A binder at this site on SoxZ, a thiosulfate oxidation carrier complex protein from Alphaproteobacteria, faces a chemically mixed surface. Threonine-rich strands expose a leucine and a valine alongside several glutamates and a lysine, and covering such a surface means compensating its polar groups for the water they lose. The binder here is a 119-residue nanobody. All structures and changes in binding are computational predictions rather than experimental observations.

Target sequence: MKKPPRIKLPEAINPGQIIEVKTLATHVMETGNRKDGTGKIIPRNIIHTFTATFEGEEVFSATLGSGIAANPYIAFFMKVPGPGTLTLTWLDDAGTTTVEKVPLSVA

Starting binder sequence: EVQLVESGGGLVQPGRSLTLSCAASGFPVVIFANGWYRQAPGKQRELVAAIEHDSINYADSVKGRFTISRDNAKNSIYLQMNSLRPEDTALYYCARLRTAGGEYKPKYWGQGTQVTVSS

Predicted complex (target, then binder):
């Protein structure tokens, strides 16, 4: 992992509020269709799975294909019933797992 | 479809070791918290060990003897049980966990694998 993902949340969250979570991962998203300078196929390496859990319950997931450009931007909505930890996980073809744990406070 | 399948139980003498395996399907084990529970005859299920990403928790009664681990490539979790005692005799279950109020709550269970520690 070269850079940590960037996560943007609303500044204040009320209990039961639906919020938008914005994420930006740094990743090459190598399609498997490109050749290097010697004509050899560069192996596919994409983030193929993004999952968001809140207190261990899935609130969003996405399967990404090779058509997604580098540094994928993923935004989703979730209900925040109370305080807890939002965990964001990116899995790629290289077996790299990136995890961001975001504590959510409520007013 | 979430499934958890335990294996590796058996009859062993006190002081010996066993390794339990839990093969998961329907979800990557690295994304969720997973753990081992056990149920001795006449008792309720109790947490033995849990693993969530980099965090590991053990019940006091097994600390220093049991080790939980995860293999993401095999989508499996393991419980290495050393220095087994008769009081470790139980049906051992793998579970996928959620959290409520800072405590783990099992959501999906395997069928269980019997561990019997006896002379």
């Amino acid at each position: 992992m070269k850079k940590p993902p960037r996560i943007k949340l609303p500044e204040a969250i009320n209990p039961g509020q639906i919020i938008e979570v914005k994420t930006l991962a740094t990743h090459v998203m190598e399609t498997g269709n490109r050749k290097d300078g010697t004509g050899k196929i560069i192996p596919r390496n994409i983030i193929h799975t993004f999952t968001a859990t809140f207190e261990g319950e899935e609130v969003f997931s996405a399967t990404l294909g090779s058509g997604i450009a580098a540094n994928p931007y993923i935004a989703f909505f979730m209900k925040v019933p109370g305080p807890g930890t939002l965990t964001l996980t990116w899995l790629d073809d290289a077996g790299t797992t990136t995890v961001e744990k975001v504590p959510l406070s409520v007013a | 479809e979430v499934q958890l399948v335990e294996s590796g139980g058996g009859l062993v003498q006190p002081g010996r070791s066993l390794t339990l395996s839990c093969a998961a399907s329907g979800f990557p084990v690295v994304i969720f918290a997973n753990g081992w529970y056990r149920q001795a005859p006449g008792k309720q299920r109790e947490l033995v060990a849990a693993i969530e990403h980099d965090s590991i928790n053990y019940a006091d009664s097994v600390k220093g003897r049991f080790t939980i681990s995860r293999d993401n490539a095999k989508n499996s979790i393991y419980l290495q049980m050393n220095s087994l005692r008769p009081e470790d005799t139980a049906l051992y279950y793998c579970a996928r966990l959620r959290t409520a109020g800072g405590e783990y709550k099992p959501k999906y269970w395997g069928q269980g694998t019997q561990v019997t520690v006896s002379s």

Numbering is sequential along each chain and follows no antibody scheme. In the starting binder's CDR1, V30 rests on target L91 and T97, I31 on target T51, T89 and L91, and F32 on target T53. In CDR2, E52 forms a salt bridge with target K101, and H53 lies against target V99. In CDR3, R98 and K107 form salt bridges with target E57, while T99 shares a backbone hydrogen bond with target E55. Each variant is built from and compared with the template, the best design up to that point.

Once the variant with A to P at position 100 is considered, binding is expected to increase greatly relative to the starting template. The CDR3 alanine has no steady target contact, and proline only grazes target E55. However, binder T99 gains hydrogen bonds to the backbone of target E55 and G56, and the backbone of binder G101 gains one to E55, while binder R98 loses its packing against G56. Proline may hold the loop in a shape suited to these bonds. This variant becomes the template.

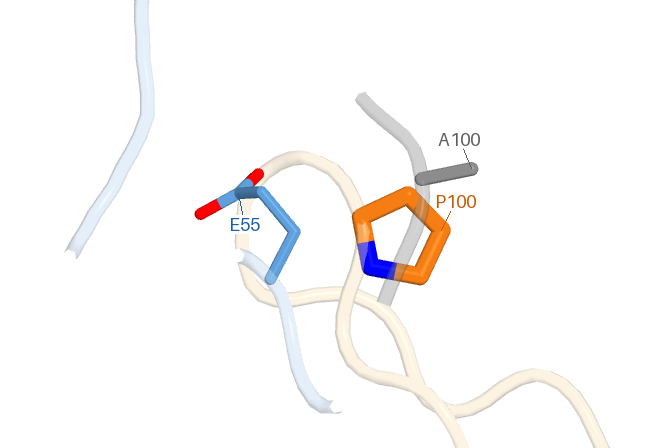
A to P at binder position 100, with the old side chain in gray, the new one in orange and target E55 in blue. Only one of the repeated predictions is pictured each time, with dashes for its possible hydrogen bonds; the discussion ignores those that don't recur across predictions.

Combining H to T at position 53 with P to A at position 100 sharply reduces predicted affinity. In the template, binder H53 meets target V99 and binder P100 grazes target E55, but the variant cannot be placed reliably. Undoing the proline plausibly contributes, although the two effects are not separated.

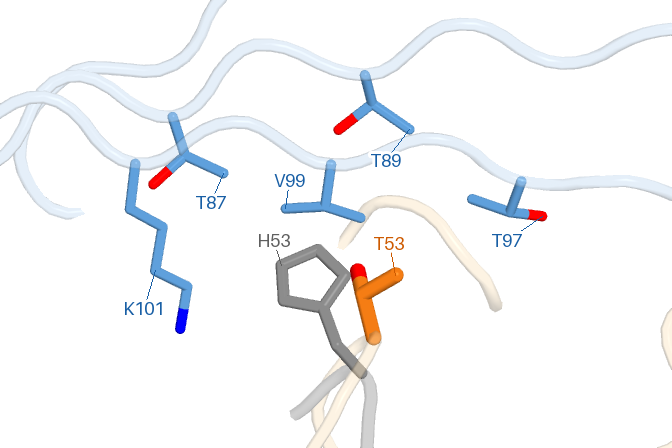
H to T at position 53, with target T87, T89, T97, V99 and K101.

An edit is made to the binder, F to I at position 32, and the predicted outcome is a steep decline in binding. Phenylalanine lies against target T53, whereas the isoleucine variant has no dependable bound structure. A branched side chain may be a poor substitute for a flat ring over this strand.

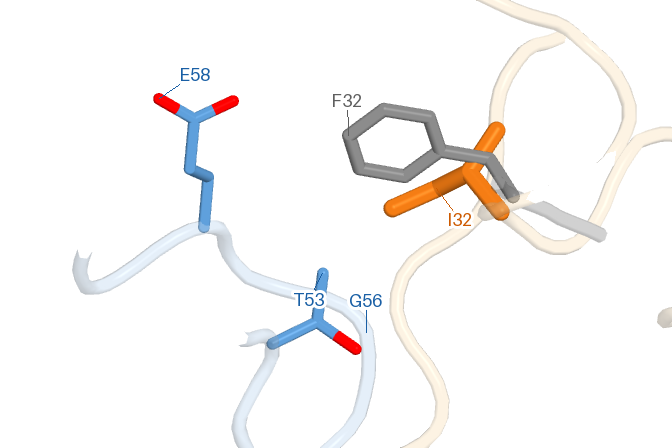
F to I at position 32, with target T53, G56 and E58.

Following F to E at position 32, the binder is predicted to bind far more weakly. Its placement is again uncertain. Glutamate removes the ring that covers target T53 and could also bring negative charge close to target E58.

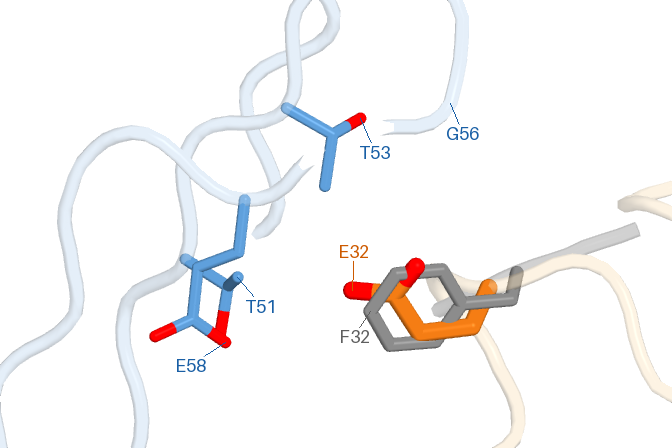
F to E at position 32, with target T51, T53, G56 and E58.

If given E to W at position 52, the binder is expected to bind much worse. The salt bridge to target K101 gives way to glancing contacts with target T87 and K101. Binder H53 gains packing against T87, but this apparently cannot repay the loss of the charge pair.

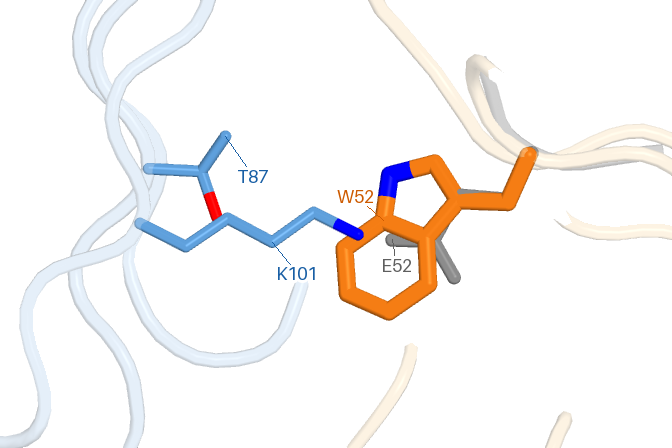
E to W at position 52, with target T87 and K101.

With F to Y at position 32 and N to T at position 57 in place, the binder is predicted to outperform the template. Tyrosine keeps the ring on target T53 and adds a hydrogen bond to target E58, while binder position 57 has no steady contact before or after. The new bond is a possible explanation, but this variant isolates neither edit. Both are carried forward.

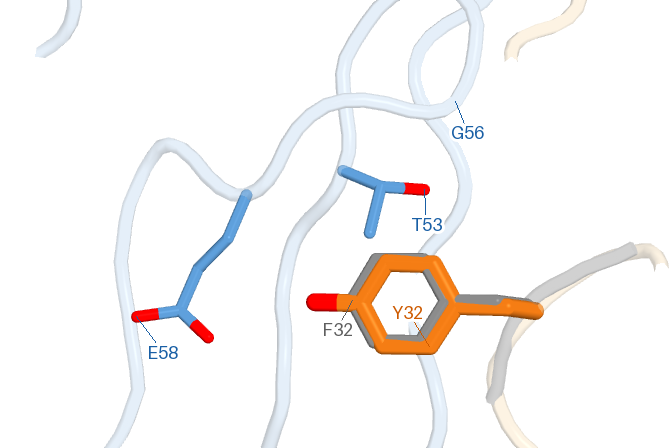
F to Y at position 32, with target T53, G56 and E58.

For the variant with H to L at position 53, binding is expected to fall far below that of the template. Leucine rests on target V99 just as histidine does, so the contacts do not explain the loss.

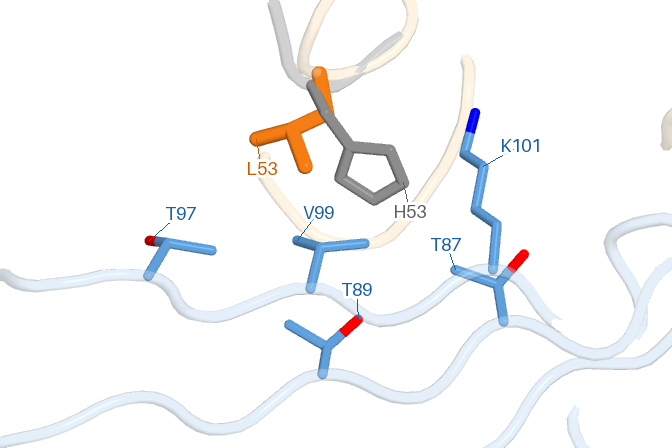
H to L at position 53, with target T87, T89, T97, V99 and K101.

The edit I to V at position 31 is roughly neutral for predicted affinity. Isoleucine contacts target T51 and L91 in this template, and valine contacts target T51 and T89. Both are nonpolar and beta-branched, which may let them serve similarly on these strands. The template keeps I31.

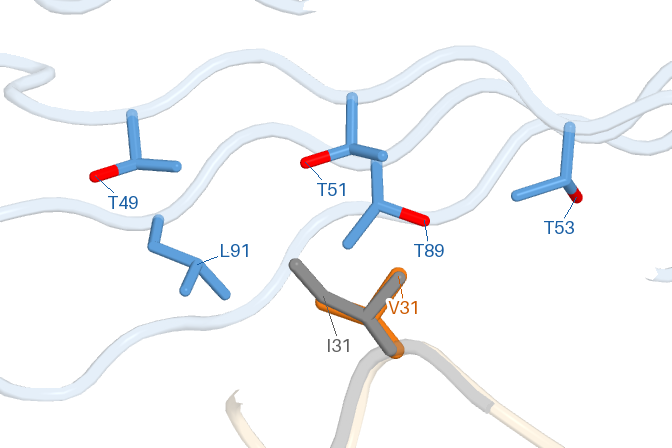
I to V at position 31, with target T49, T51, T53, T89 and L91.

The binder receives H to F at position 53, and the computed outcome is a decline in binding. Phenylalanine retains the contact with target V99 and extends to target T87 and K101, yet the wider footprint brings no net benefit. The loss is milder than with leucine, suggesting that a ring helps and that histidine's size or polarity also matters.

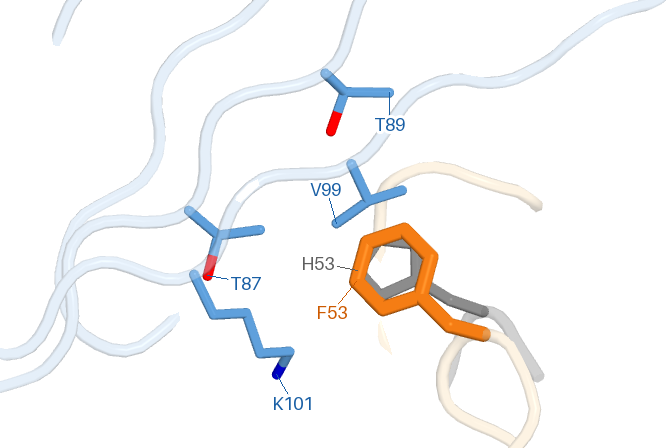
H to F at position 53, with target T87, T89, V99 and K101.

Following H to E at position 53 and R to N at position 98, modelled binding is far weaker. The template has H53 against target V99 and R98 in a salt bridge with target E57, while the variant yields no trustworthy arrangement. Both edits make the binder more negative, which may suit this glutamate-rich site poorly, but their shares in the loss are unknown.

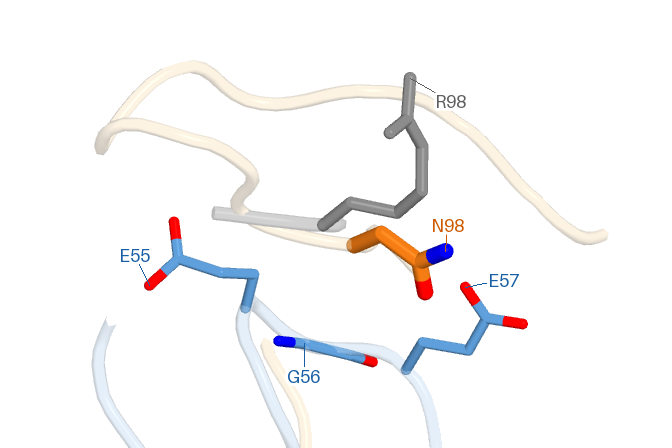
R to N at position 98, with target E55, G56 and E57.

Given T to N at position 99, the binder is expected to bind worse. The backbone-to-backbone hydrogen bond with target E55 survives, but the side-chain bonds to the backbone of target E55 and G56 disappear. Threonine's hydroxyl seems to fit this loop in a way that the longer amide cannot.

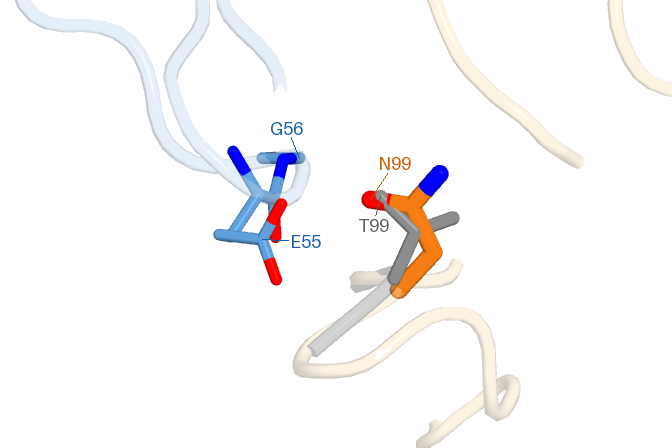
T to N at position 99, with target E55 and G56.

With Y to F at position 32 and H to D at position 53 in place, the binder is predicted to underperform the template by a wide margin. The edits remove the hydroxyl that bonds to target E58 and put a short acid in place of the ring on target V99. No reliable complex emerges, and the pair alone cannot show which edit costs more.

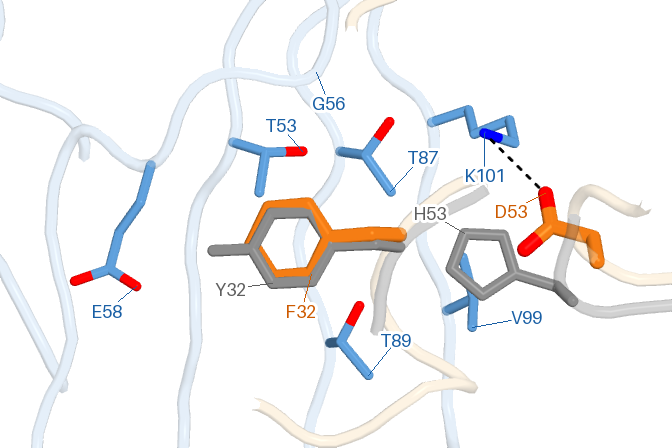
Y to F at position 32 and H to D at position 53, with target T53, G56, E58, T87, T89, V99 and K101.

Once G to M at position 102 is introduced, binding is expected to decrease greatly relative to the template. Glycine only brushes target E55, and methionine makes no lasting contact. So small a difference hardly explains the result, though CDR3 may need glycine's compactness or backbone freedom.

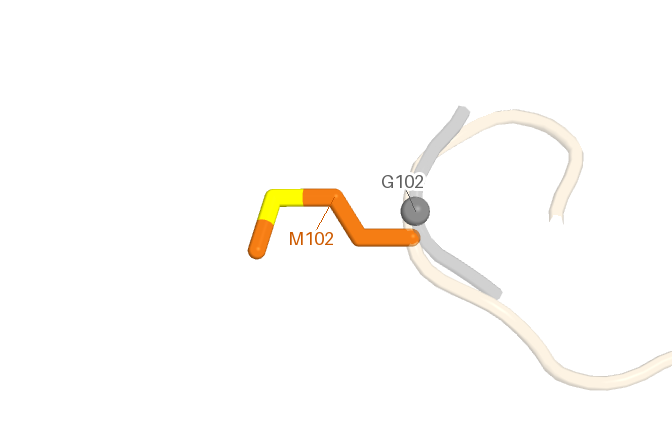
G to M at position 102, with no target residue near enough to be drawn.

The edit P to I at position 28 enhances predicted affinity. Proline has no steady target contact, whereas isoleucine settles against target L91, which binder V30 and I31 also touch. It probably extends the nonpolar patch that CDR1 forms around this leucine. The variant becomes the template.

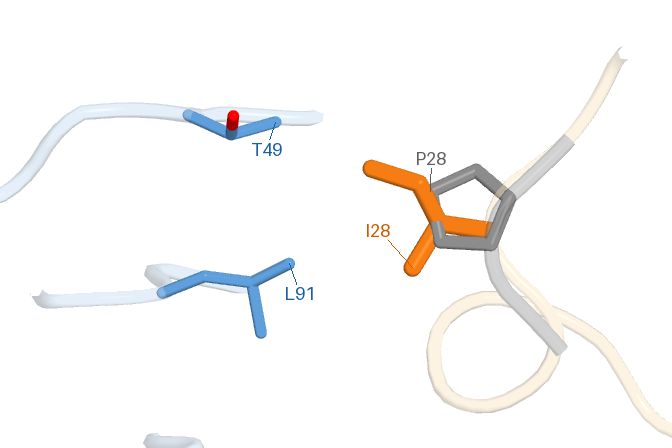
P to I at position 28, with target T49 and L91.

A single edit is made, R to N at position 98, and the predicted outcome is a decline in binding. In this template arginine lies against target E57 without a salt bridge, and asparagine exchanges that packing for a hydrogen bond. Arginine's length and positive charge likely suit the acidic surroundings better.

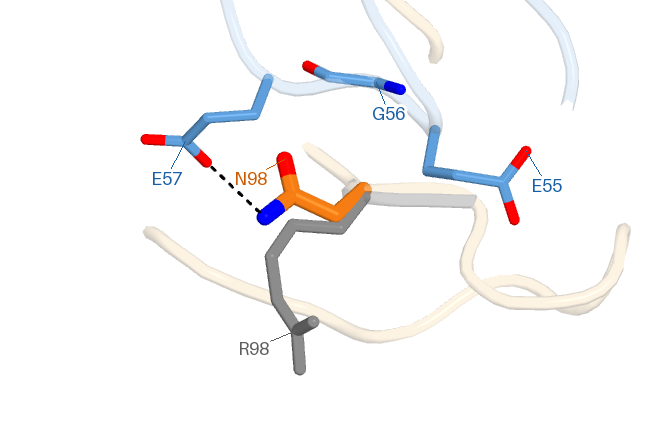
R to N at position 98, with target E55, G56 and E57.

Following V to K at position 30, the binder is predicted to bind much more weakly. Lysine keeps the contacts with target L91 and T97 and adds hydrogen bonds to target T97 and the backbone of target G95, but binder I31 loses its hold on L91. A long, charged side chain may disturb the nonpolar cluster at a cost that outweighs the new bonds.

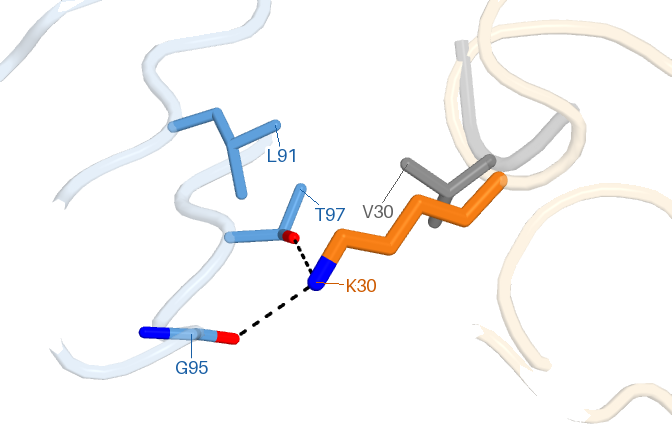
V to K at position 30, with target L91, G95 and T97.

If given Y to F at position 32, the binder is expected to bind about as well as before. The ring stays on target T53 while the hydrogen bond to target E58 is lost. That bond therefore seems dispensable here, which cautions against crediting it for the earlier paired gain and points to aspartate at binder position 53 as the likelier cause of the paired loss. The template keeps Y32.

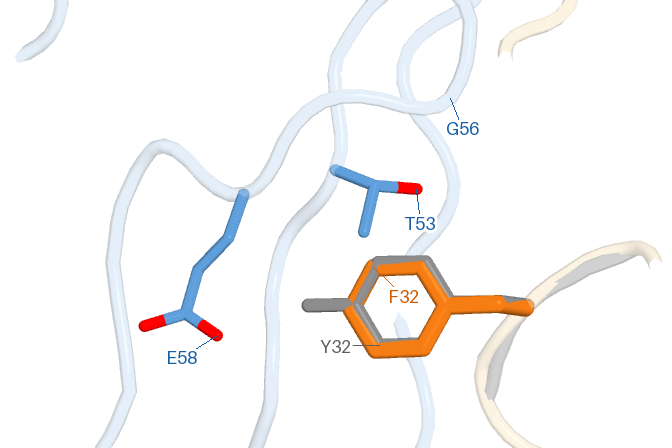
Y to F at position 32, with target T53, G56 and E58.

The best design overall carries P to I at position 28, F to Y at position 32, N to T at position 57 and A to P at position 100. Its predicted binding is far better than that of the starting binder, and its interface is modelled with confidence.

Final binder sequence: EVQLVESGGGLVQPGRSLTLSCAASGFIVVIYANGWYRQAPGKQRELVAAIEHDSITYADSVKGRFTISRDNAKNSIYLQMNSLRPEDTALYYCARLRTPGGEYKPKYWGQGTQVTVSS

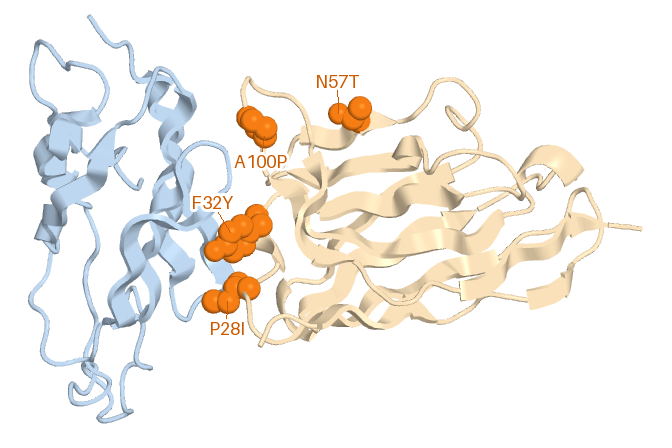
The whole final complex, with the target in pale blue, the binder in pale orange and side chains that differ from the start as orange spheres.

Against this target, the predictions favor nonpolar side chains at binder positions 28, 30 and 31 over target L91 and the nearby threonines, with isoleucine or valine acceptable at 31. Binder position 32 is best served by an aromatic ring on target T53, with or without a hydroxyl. In CDR2 they favor glutamate at 52 to pair with target K101, and histidine at 53 against target V99. In CDR3 they favor R98, alongside the unvaried K107, facing target E57, and threonine at 99, proline at 100 and glycine at 102 in a loop that hydrogen bonds to target E55 and G56. They disfavor losing the ring at 32, trading the charge pair at 52 for bulk, replacing histidine at 53, and placing lysine at 30 or methionine at 102. Added contacts alone do not ensure better predicted binding, particularly when they displace an existing charge pair or nonpolar packing.